# Side-chain swaps in a nanobody against an FCP1 homology domain

The target is a bacterial FCP1 homology domain-containing protein.

Target sequence, possibly a single domain: MNIYLDIDGVILANDIQEAKHSKEFIKYLTDNHNVYWLTTHCKGDAEYTVNFVSRYFDPETIELLKKIKPTNWDTLKTEAIDFDKPFLWFDDQLFDSEKDELDCRNLLDSWIEIDLSKNVDQLKDLIENFPSKSNG

Starting nanobody, numbered sequentially along the chain: EVQLVESGGGLVQAGESLRLSCAASGSKLFNIGYGWYRQPPGKQREGVAAISSYGRITYAESVKGRFAISKANAKNTVYLQMNSLRPEDTAVYYCKVLFLNVDYWGQGTQVTVSS

Modelled complex:
């Protein structure tokens, strides 16, 4: 399935450190799904995005991050989503206009809110509970 | 794997009420969307009510003002309060859970409304 992945608040905690379980999460997603950057740090250039985050991750994790595909969007992240295919969007917060875009399509439940301040183990919980039917 | 158990169906007279329940178990569940669907005799399954993981509620036009969906997140349970029941509400009612973009369906519970 298509996975849209944010950086800040998802794989980086507090914008300055690797989130707990982020390596295992990135490995799971890239091994099993079609993963796309959906972040303010990616406007069509995945090499820039990986270079931006490289100082926070070990070399093995950086090689996994290189598998993540770029997106290009201008104002709203929803511009880059392929709504005709099954997807999940991992992000800590959406703008109200982005929520409205999903909601008018009955797709708001495709947004999985990440809140590492509430559940520091959330990325592990996602790995362990991902449905086996959904192979992307 | 996620498993769903519906309860609360039965035979009632027109104008009476029923409350359906659906409990989800079998995994650590979070960010769950819920839906109630029904299949009338000889017809296709149709949507009745839905509540998203963040609380947005929708109803089929035919049940607005009579049915109410609610959830108890701590119990992974969704409810359907069905008031002012009519013979045309007779159907097998199905619970649906949406979890990480996968639909899980209950086995269904029969609701029969006699005139």
């Amino acid at each position: 399935m298509n996975i849209y992945l944010d950086i800040d608040g998802v794989i980086l905690a507090n914008d300055i450190q690797e989130a707990k379980h982020s390596k295992e999460f990135i490995k799971y997603l890239t091994d099993n799904h079609n993963v796309y950057w959906l972040t303010t740090h990616c406007k069509g250039d995945a090499e820039y995005t990986v270079n931006f985050v490289s100082r926070y991750f070990d070399p093995e994790t950086i090689e996994l991050l290189k598998k993540i595909k770029p997106t290009n969007w201008d104002t709203l992240k929803t511009e880059a989503i392929d709504f005709d295919k099954p997807f999940l969007w991992f992000d800590d917060q959406l703008f109200d206009s982005e929520k409205d875009e999903l909601d008018c399509r009955n797709l708001l439940d495709s947004w999985i809110e990440i809140d590492l301040s509430k559940n520091v183990d959330q990325l592990k919980d996602l790995i362990e509970n991902f449905p086996s039917k959904s192979n992307g | 794997e996620v498993q769903l158990v519906e309860s609360g169906g039965g035979l009632v007279q027109a104008g009476e009420s029923l409350r359906l329940s659906c409990a989800a178990s079998g995994s650590k569940l979070f960010n769950i969307g819920y839906g109630w669907y029904r299949q009338p005799p000889g017809k296709q399954r149709e949507g009745v009510a839905a509540i998203s993981s963040y609380g947005r509620i929708t109803y089929a036009e035919s049940v607005k003002g009579r049915f109410a969906i609610s959830k108890a997140n701590a119990k992974n349970t969704v409810y359907l309060q069905m008031n002012s029941l009519r013979p045309e509400d007779t159907a097998v009612y199905y619970c649906k859970v949406l979890f990480l973009n996968v639909d899980y369906w209950g086995q269904g519970t029969q609701v029969t409304v006699s005139s």

The structures and binding changes described here all come from computational prediction, and none was measured in the lab.

## Round 1: Arg56Phe

Arg56Phe, in CDR2, is predicted to diminish binding sharply. The binder's arginine lies against Asp103 on a target helix and forms a salt bridge with it. With phenylalanine, the nanobody can no longer be placed reliably, probably because a nonpolar ring offers the carboxylate neither charge nor hydrogen bonds. Arg56 stays.

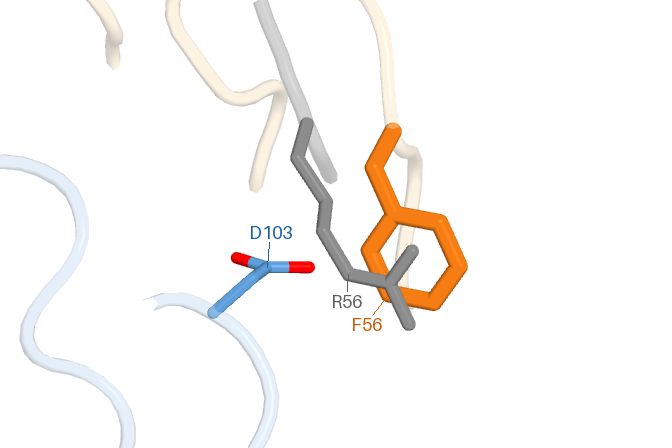
Arg56Phe beside target Asp103, with the old side chain in gray, the new one in orange and the target in blue. In every panel, a dashed line is a polar contact in that particular model; some don't hold up in repeat predictions, and the text doesn't count them.

## Round 2: Lys28Tyr

With Lys28Tyr in CDR1, the modelled interface improves. Lysine makes a salt bridge to target Asp125, and its backbone hydrogen-bonds to Asn129. Tyrosine rests against both helix residues, hydrogen-bonds to Asn129 and uses its backbone to bond to target Gln122.

The nanobody also shifts. The backbones of its Glu1 and Ser27 reach target Asn129 and Asn119 respectively, its Phe30 trades target Leu126 for Glu113, and its Ser53 loses its bonds to target Asp109. A ring with a polar tip seems to suit this helix, though the new seating may supply part of the gain. This becomes the best design so far.

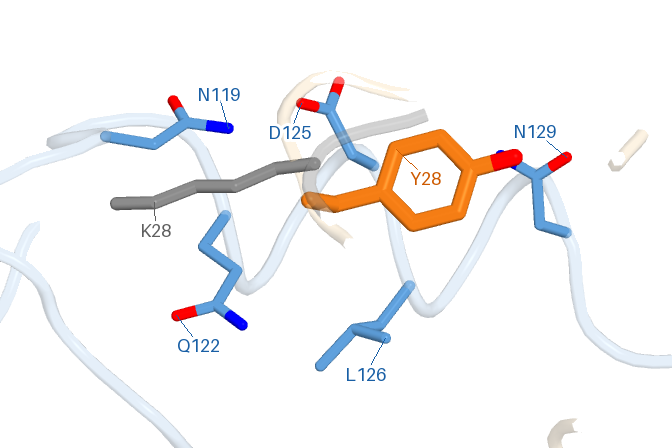
Lys28Tyr with target Gln122, Asp125 and Asn129.

## Round 3: Ser52His

The CDR2 swap Ser52His ranks far lower. Serine hydrogen-bonds to target Asp103, the residue that binder Arg56 also holds, whereas the histidine variant finds no convincing position on the target. The imidazole may be too bulky, or poorly angled, to take over that bond. The swap is dropped.

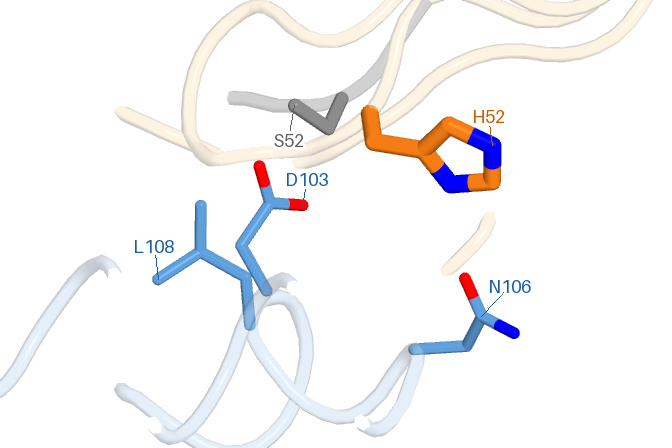
Ser52His near target Asp103, Asn106 and Leu108.

## Round 4: Val102Ala

Val102Ala, in CDR3, is predicted to be severely damaging. Valine sits against Pro131 in a target loop, and trimming it to a methyl group leaves the whole docking uncertain. This small nonpolar contact may be an anchor, or the branched side chain may help shape CDR3. Valine is retained.

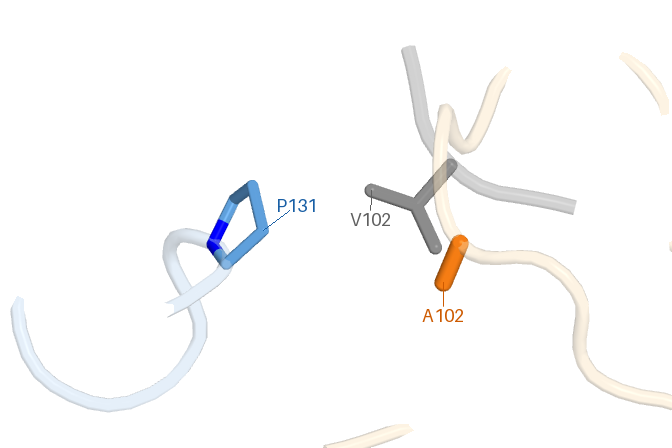
Val102Ala opposite target Pro131.

## Round 5: Tyr28Asn

The modelled interface deteriorates badly with Tyr28Asn. Tyrosine covers target Asp125 and Asn129, and with asparagine no dependable complex emerges. An amide can still form hydrogen bonds, so the likelier deficit is the ring's reach and broad surface. The binder keeps Tyr28.

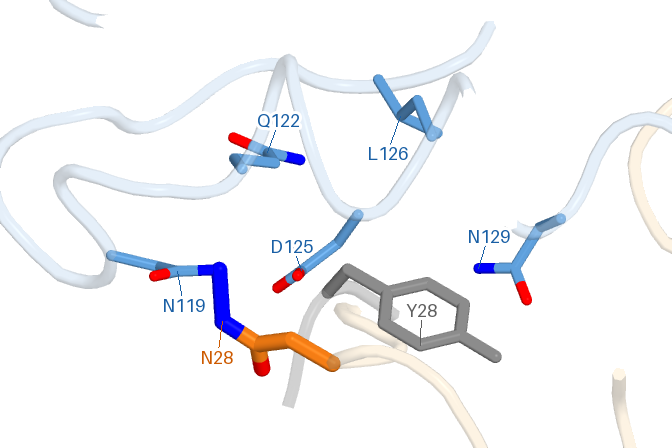
Tyr28Asn alongside target Gln122, Asp125 and Asn129.

## Round 6: Ser27Asp

Ser27Asp, in CDR1, is expected to diminish binding greatly. Serine bonds to target Asn119 through its backbone, which aspartate could do in principle, yet the variant has no well-defined placement. A negative charge may be unwelcome near target Asp125, or it may alter the loop's conformation. It is not carried forward.

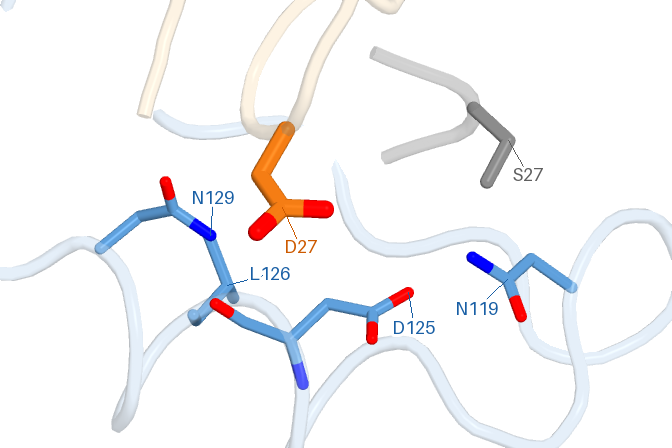
Ser27Asp with target Asn119, Asp125 and Asn129.

## Round 7: Ser53Gly + Leu100Phe

Together, Ser53Gly + Leu100Phe rank lower than the best design so far. In CDR2, glycine gives up most of serine's contact with target Leu108. In CDR3, leucine occupies a hydrophobic patch formed by target Leu88, Phe90, Ile112 and Phe130, and phenylalanine extends that coverage to Leu126 and Pro131. Binder Asn31 gains a hydrogen bond to target Glu113, while binder Asn101 leaves target Leu88.

The wider coverage does not rescue the pair. Glycine may loosen CDR2, or the ring may fit awkwardly, and neither swap is kept.

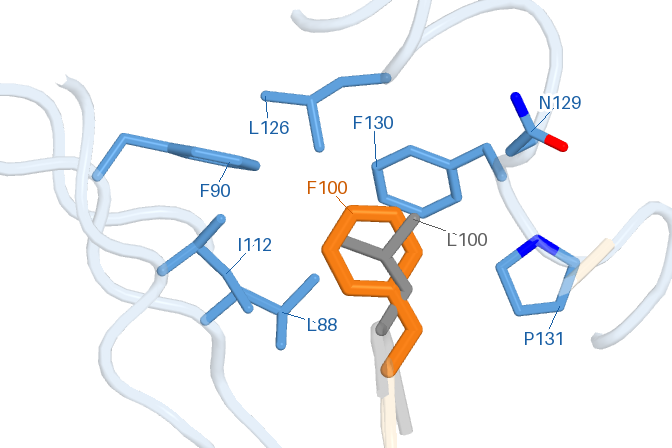
Leu100Phe among target Leu88, Phe90, Ile112, Leu126 and Phe130.

## Round 8: Ser27Leu + Asn101Lys

Ser27Leu + Asn101Lys is predicted to be damaging. In CDR3, lysine preserves asparagine's contacts with target Met1 and Leu88 and adds hydrogen bonds to Ser110 and the Phe87 backbone. In CDR1, however, Leu27 loses the backbone bond to target Asn119, and Tyr28 loses its bonds to target Gln122 and Asn129. Binder Ser53 also comes off target Leu108. These losses plausibly outweigh the lysine's gains, and the pair is set aside.

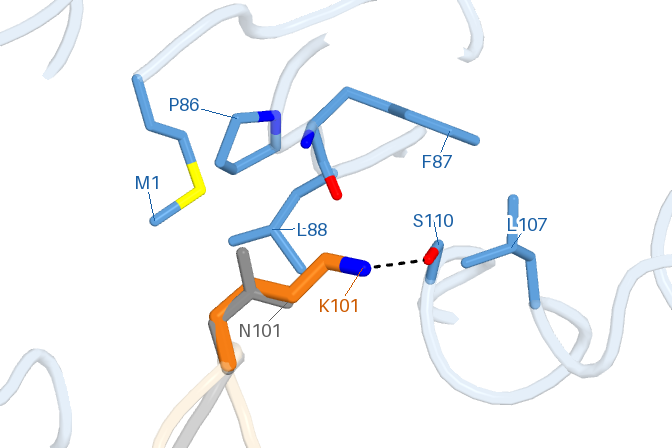
Asn101Lys with target Met1, Phe87, Leu88 and Ser110.

## Round 9: Ser52Asn + Asp103Glu

Making Ser52Asn + Asp103Glu in the binder is predicted to boost binding. Asn52 maintains serine's hydrogen bond to target Asp103. The binder's own residue 103, in CDR3, has no consistent contact with the target before or after. Nearby, binder Tyr54 settles against target Asp100 and Asp103 and hydrogen-bonds to Asp100, although binder Arg56 loses a bond to the target's Asp103 backbone.

Asparagine may seat CDR2 better along this acidic helix, but an indirect contribution from the glutamate cannot be excluded. Both swaps enter the best design so far.

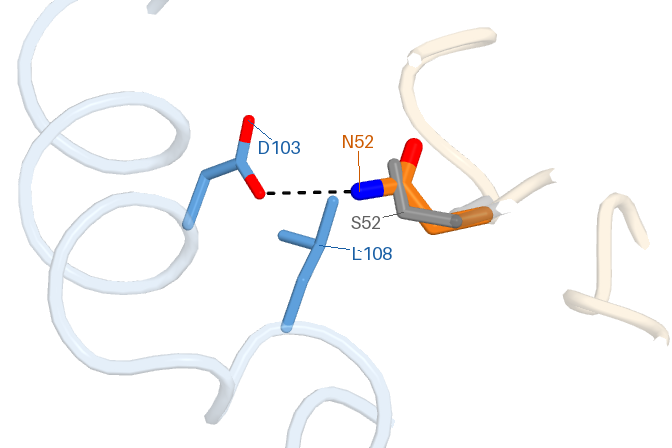
Ser52Asn beside target Asp103 and Leu108.

## Round 10: Phe30Gln + Asn101Trp

Under Phe30Gln + Asn101Trp, the modelled interface deteriorates. Phe30 in CDR1 spans target Glu113, Asp115, Lys118, Asn119 and Gln122, and glutamine lets go of Lys118 and Asn119. Tryptophan keeps target Met1 and Leu88, adding Ser110 and a bond to the Phe87 backbone.

Binder Asn31 and Asn52 gain contacts too, but Ser27 loses its bond to target Asn119 and Leu100 slips off target Phe90. A less well supported CDR1 could be responsible, as could crowding by the tryptophan. Both swaps are discarded.

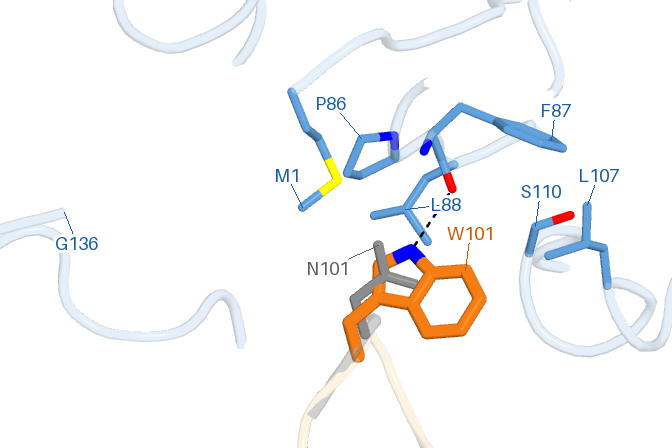
Asn101Trp near target Met1, Phe87, Leu88 and Ser110.

## Round 11: Phe30Tyr + Leu100Gly

Phe30Tyr + Leu100Gly ranks much lower, with no trustworthy arrangement of the two proteins. Tyrosine adds only a hydroxyl to the CDR1 ring, whereas glycine removes the entire side chain that lies on target Leu88, Phe90, Ile112, Leu126 and Phe130. Emptying that hydrophobic patch is the more natural explanation, though the pairing does not prove it. Phe30 and Leu100 remain in the binder.

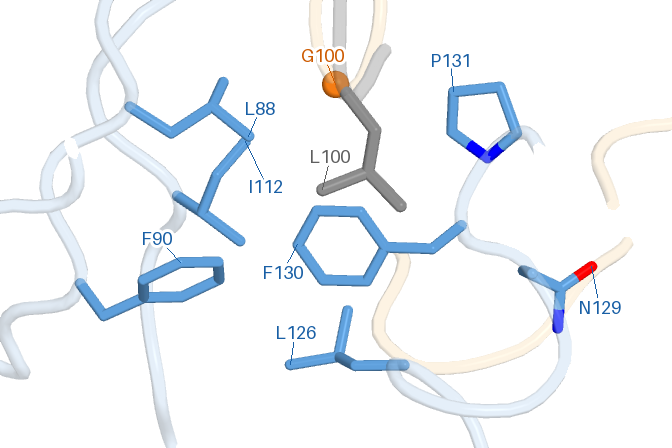
Leu100Gly with target Leu88, Phe90, Ile112, Leu126 and Phe130.

## Round 12: Tyr28Gln

Tyr28Gln is predicted to diminish binding. Glutamine leans on target Asn119 and abandons tyrosine's contacts with Gln122, Asp125 and Asn129. Binder Phe99 picks up target Asn129, but Ser27 loses its bond to target Asn119, and Tyr54 no longer lies against target Asp100 and Asp103. With both amides falling short, the ring itself appears to matter, and Tyr28 stays.

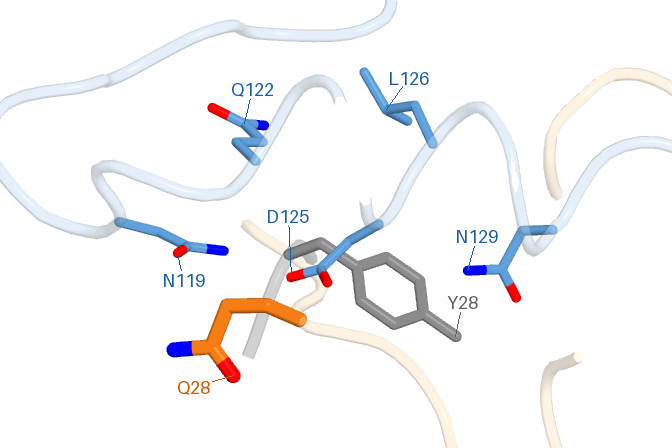
Tyr28Gln alongside target Asn119, Gln122, Asp125 and Asn129.

## Round 13: Gly33Tyr + Val102Glu

The prediction for Gly33Tyr + Val102Glu is a steep loss of binding, and the variant's position is unresolved. Gly33 in CDR1 only grazes target Asp109, and there may be no room there for a large ring. Glutamate, meanwhile, puts a charge where valine meets the nonpolar target Pro131. Either change could be enough, and neither is adopted.

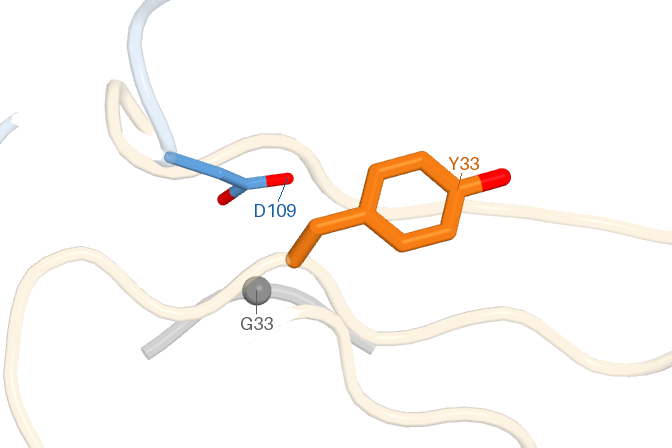
Gly33Tyr opposite target Asp109.

## Round 14: Phe30Ile + Arg56Met

Phe30Ile + Arg56Met makes the modelled interface deteriorate markedly. Isoleucine holds target Glu113, Asp115 and Lys118 but misses Asn119 and Gln122. Methionine only brushes target Asp103, forfeiting arginine's salt bridge and its hydrogen bond to target Asn106. Binder Ser27, Tyr54 and Asn101 also shed contacts. The result fits the need for a positive charge suggested by Arg56Phe, although isoleucine may share the blame. The best design so far is unchanged.

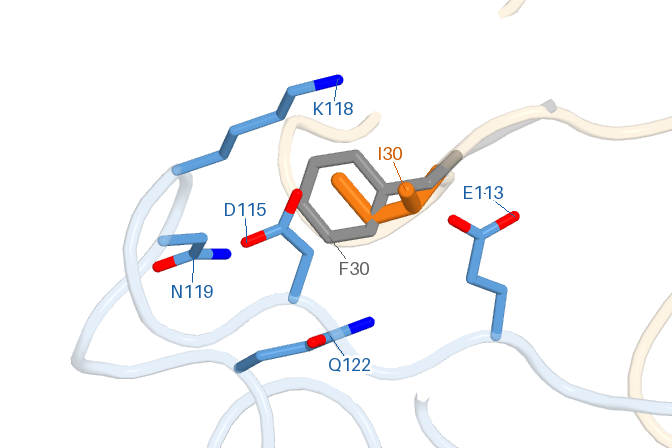
Phe30Ile with target Glu113, Asp115, Lys118, Asn119 and Gln122.

## Round 15: Ser27Asn + Leu98Lys

Ser27Asn + Leu98Lys is predicted to be advantageous. Asn27 keeps the backbone bond to target Asn119, though not the additional hydrogen bond that serine makes by this stage. Lys98 in CDR3 rests on target Asp109 just as leucine does. Binder Asn52 gains target Leu108, and binder Asn101 loses target Leu88.

These contacts do not readily explain the gain. Lysine beside an aspartate may improve the electrostatic match, but no salt bridge appears and neither swap is tested alone. Both are carried forward.

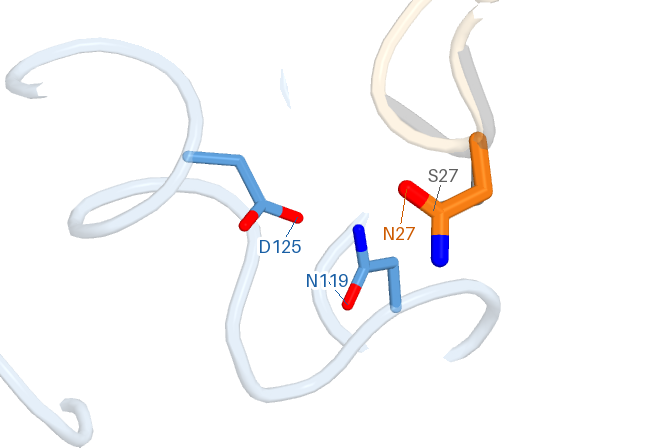
Ser27Asn near target Asn119 and Asp125.

## Round 16: Tyr54Phe

Tyr54Phe, in CDR2, is predicted to be tolerated and ranks about level. Removing the hydroxyl costs the hydrogen bonds to target Asp100 and the Asp96 backbone. The ring stays on target Lys99 and Asp100, leaving Asp103 and Leu108 for Asp96, and binder Arg56 gains a salt bridge to target Asp100. Either the hydroxyl contributes little or the new bridge compensates. With no clear gain, tyrosine is retained.

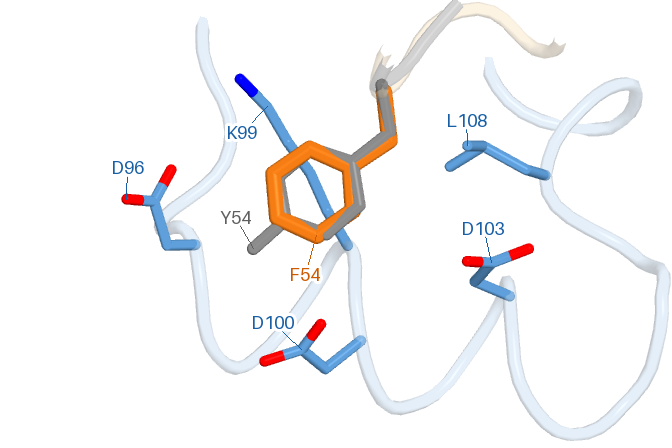
Tyr54Phe with target Asp96, Lys99, Asp100, Asp103 and Leu108.

## Round 17: Phe30His + Lys98Arg

The variant carrying Phe30His + Lys98Arg ranks lower. Histidine keeps target Asp115 and Lys118 but loses Glu113, Asn119 and Gln122, while arginine sits on target Asp109 as lysine does. Binder Leu100 and Asn101 gain contacts, yet the backbones of Asn27 and Tyr28 release target Asn119 and Gln122. The smaller, more polar ring probably supports CDR1 less well, though an effect of arginine remains possible. Neither swap is kept.

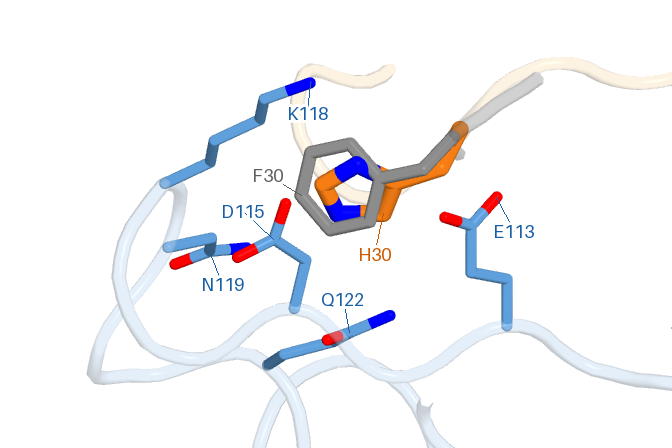
Phe30His among target Glu113, Asp115, Lys118, Asn119 and Gln122.

## The final design and what the target favors

The best design overall comes from round 15 and carries Ser27Asn + Lys28Tyr + Ser52Asn + Leu98Lys + Asp103Glu. It ranks far higher than the starting nanobody, and its interface is predicted with moderate confidence.

Final sequence: EVQLVESGGGLVQAGESLRLSCAASGNYLFNIGYGWYRQPPGKQREGVAAINSYGRITYAESVKGRFAISKANAKNTVYLQMNSLRPEDTAVYYCKVKFLNVEYWGQGTQVTVSS

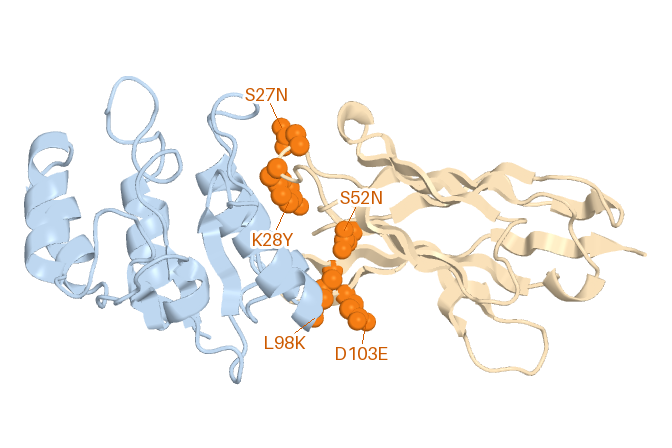
The final complex, with the target in pale blue, the binder in pale orange and the side chains that differ from the start as orange spheres.

In CDR1, the predictions favor aromatic rings: Tyr28 across target Asp125 and Asn129, and Phe30 over the surface from target Glu113 to Gln122. Tyrosine has the firmer evidence, since Phe30 is only ever replaced alongside another swap. Position 27 suits a small, neutral, polar residue that preserves the backbone bond to target Asn119, as every variant that loses this bond ranks lower.

In CDR2, they favor partners for the target's acidic helix, with a positive Arg56 and a compact, hydrogen-bonding Asn52 both facing target Asp103. Either tyrosine or phenylalanine serves at position 54.

In CDR3, they favor nonpolar side chains, with Phe99 and Leu100 on the patch around target Ile112 and Leu126, and Val102 on target Pro131. Lys98 beside target Asp109 belongs to a favorable pair, although its own share is unknown.

The predictions argue against aspartate at binder position 27, amides at 28, histidine at 52, nonpolar replacements for Arg56 and shortening Val102 or, probably, Leu100. Larger residues at 100 or 101 add local contacts, but the pairs containing them all rank lower, so a gain in one loop has to be weighed against what the other loops lose.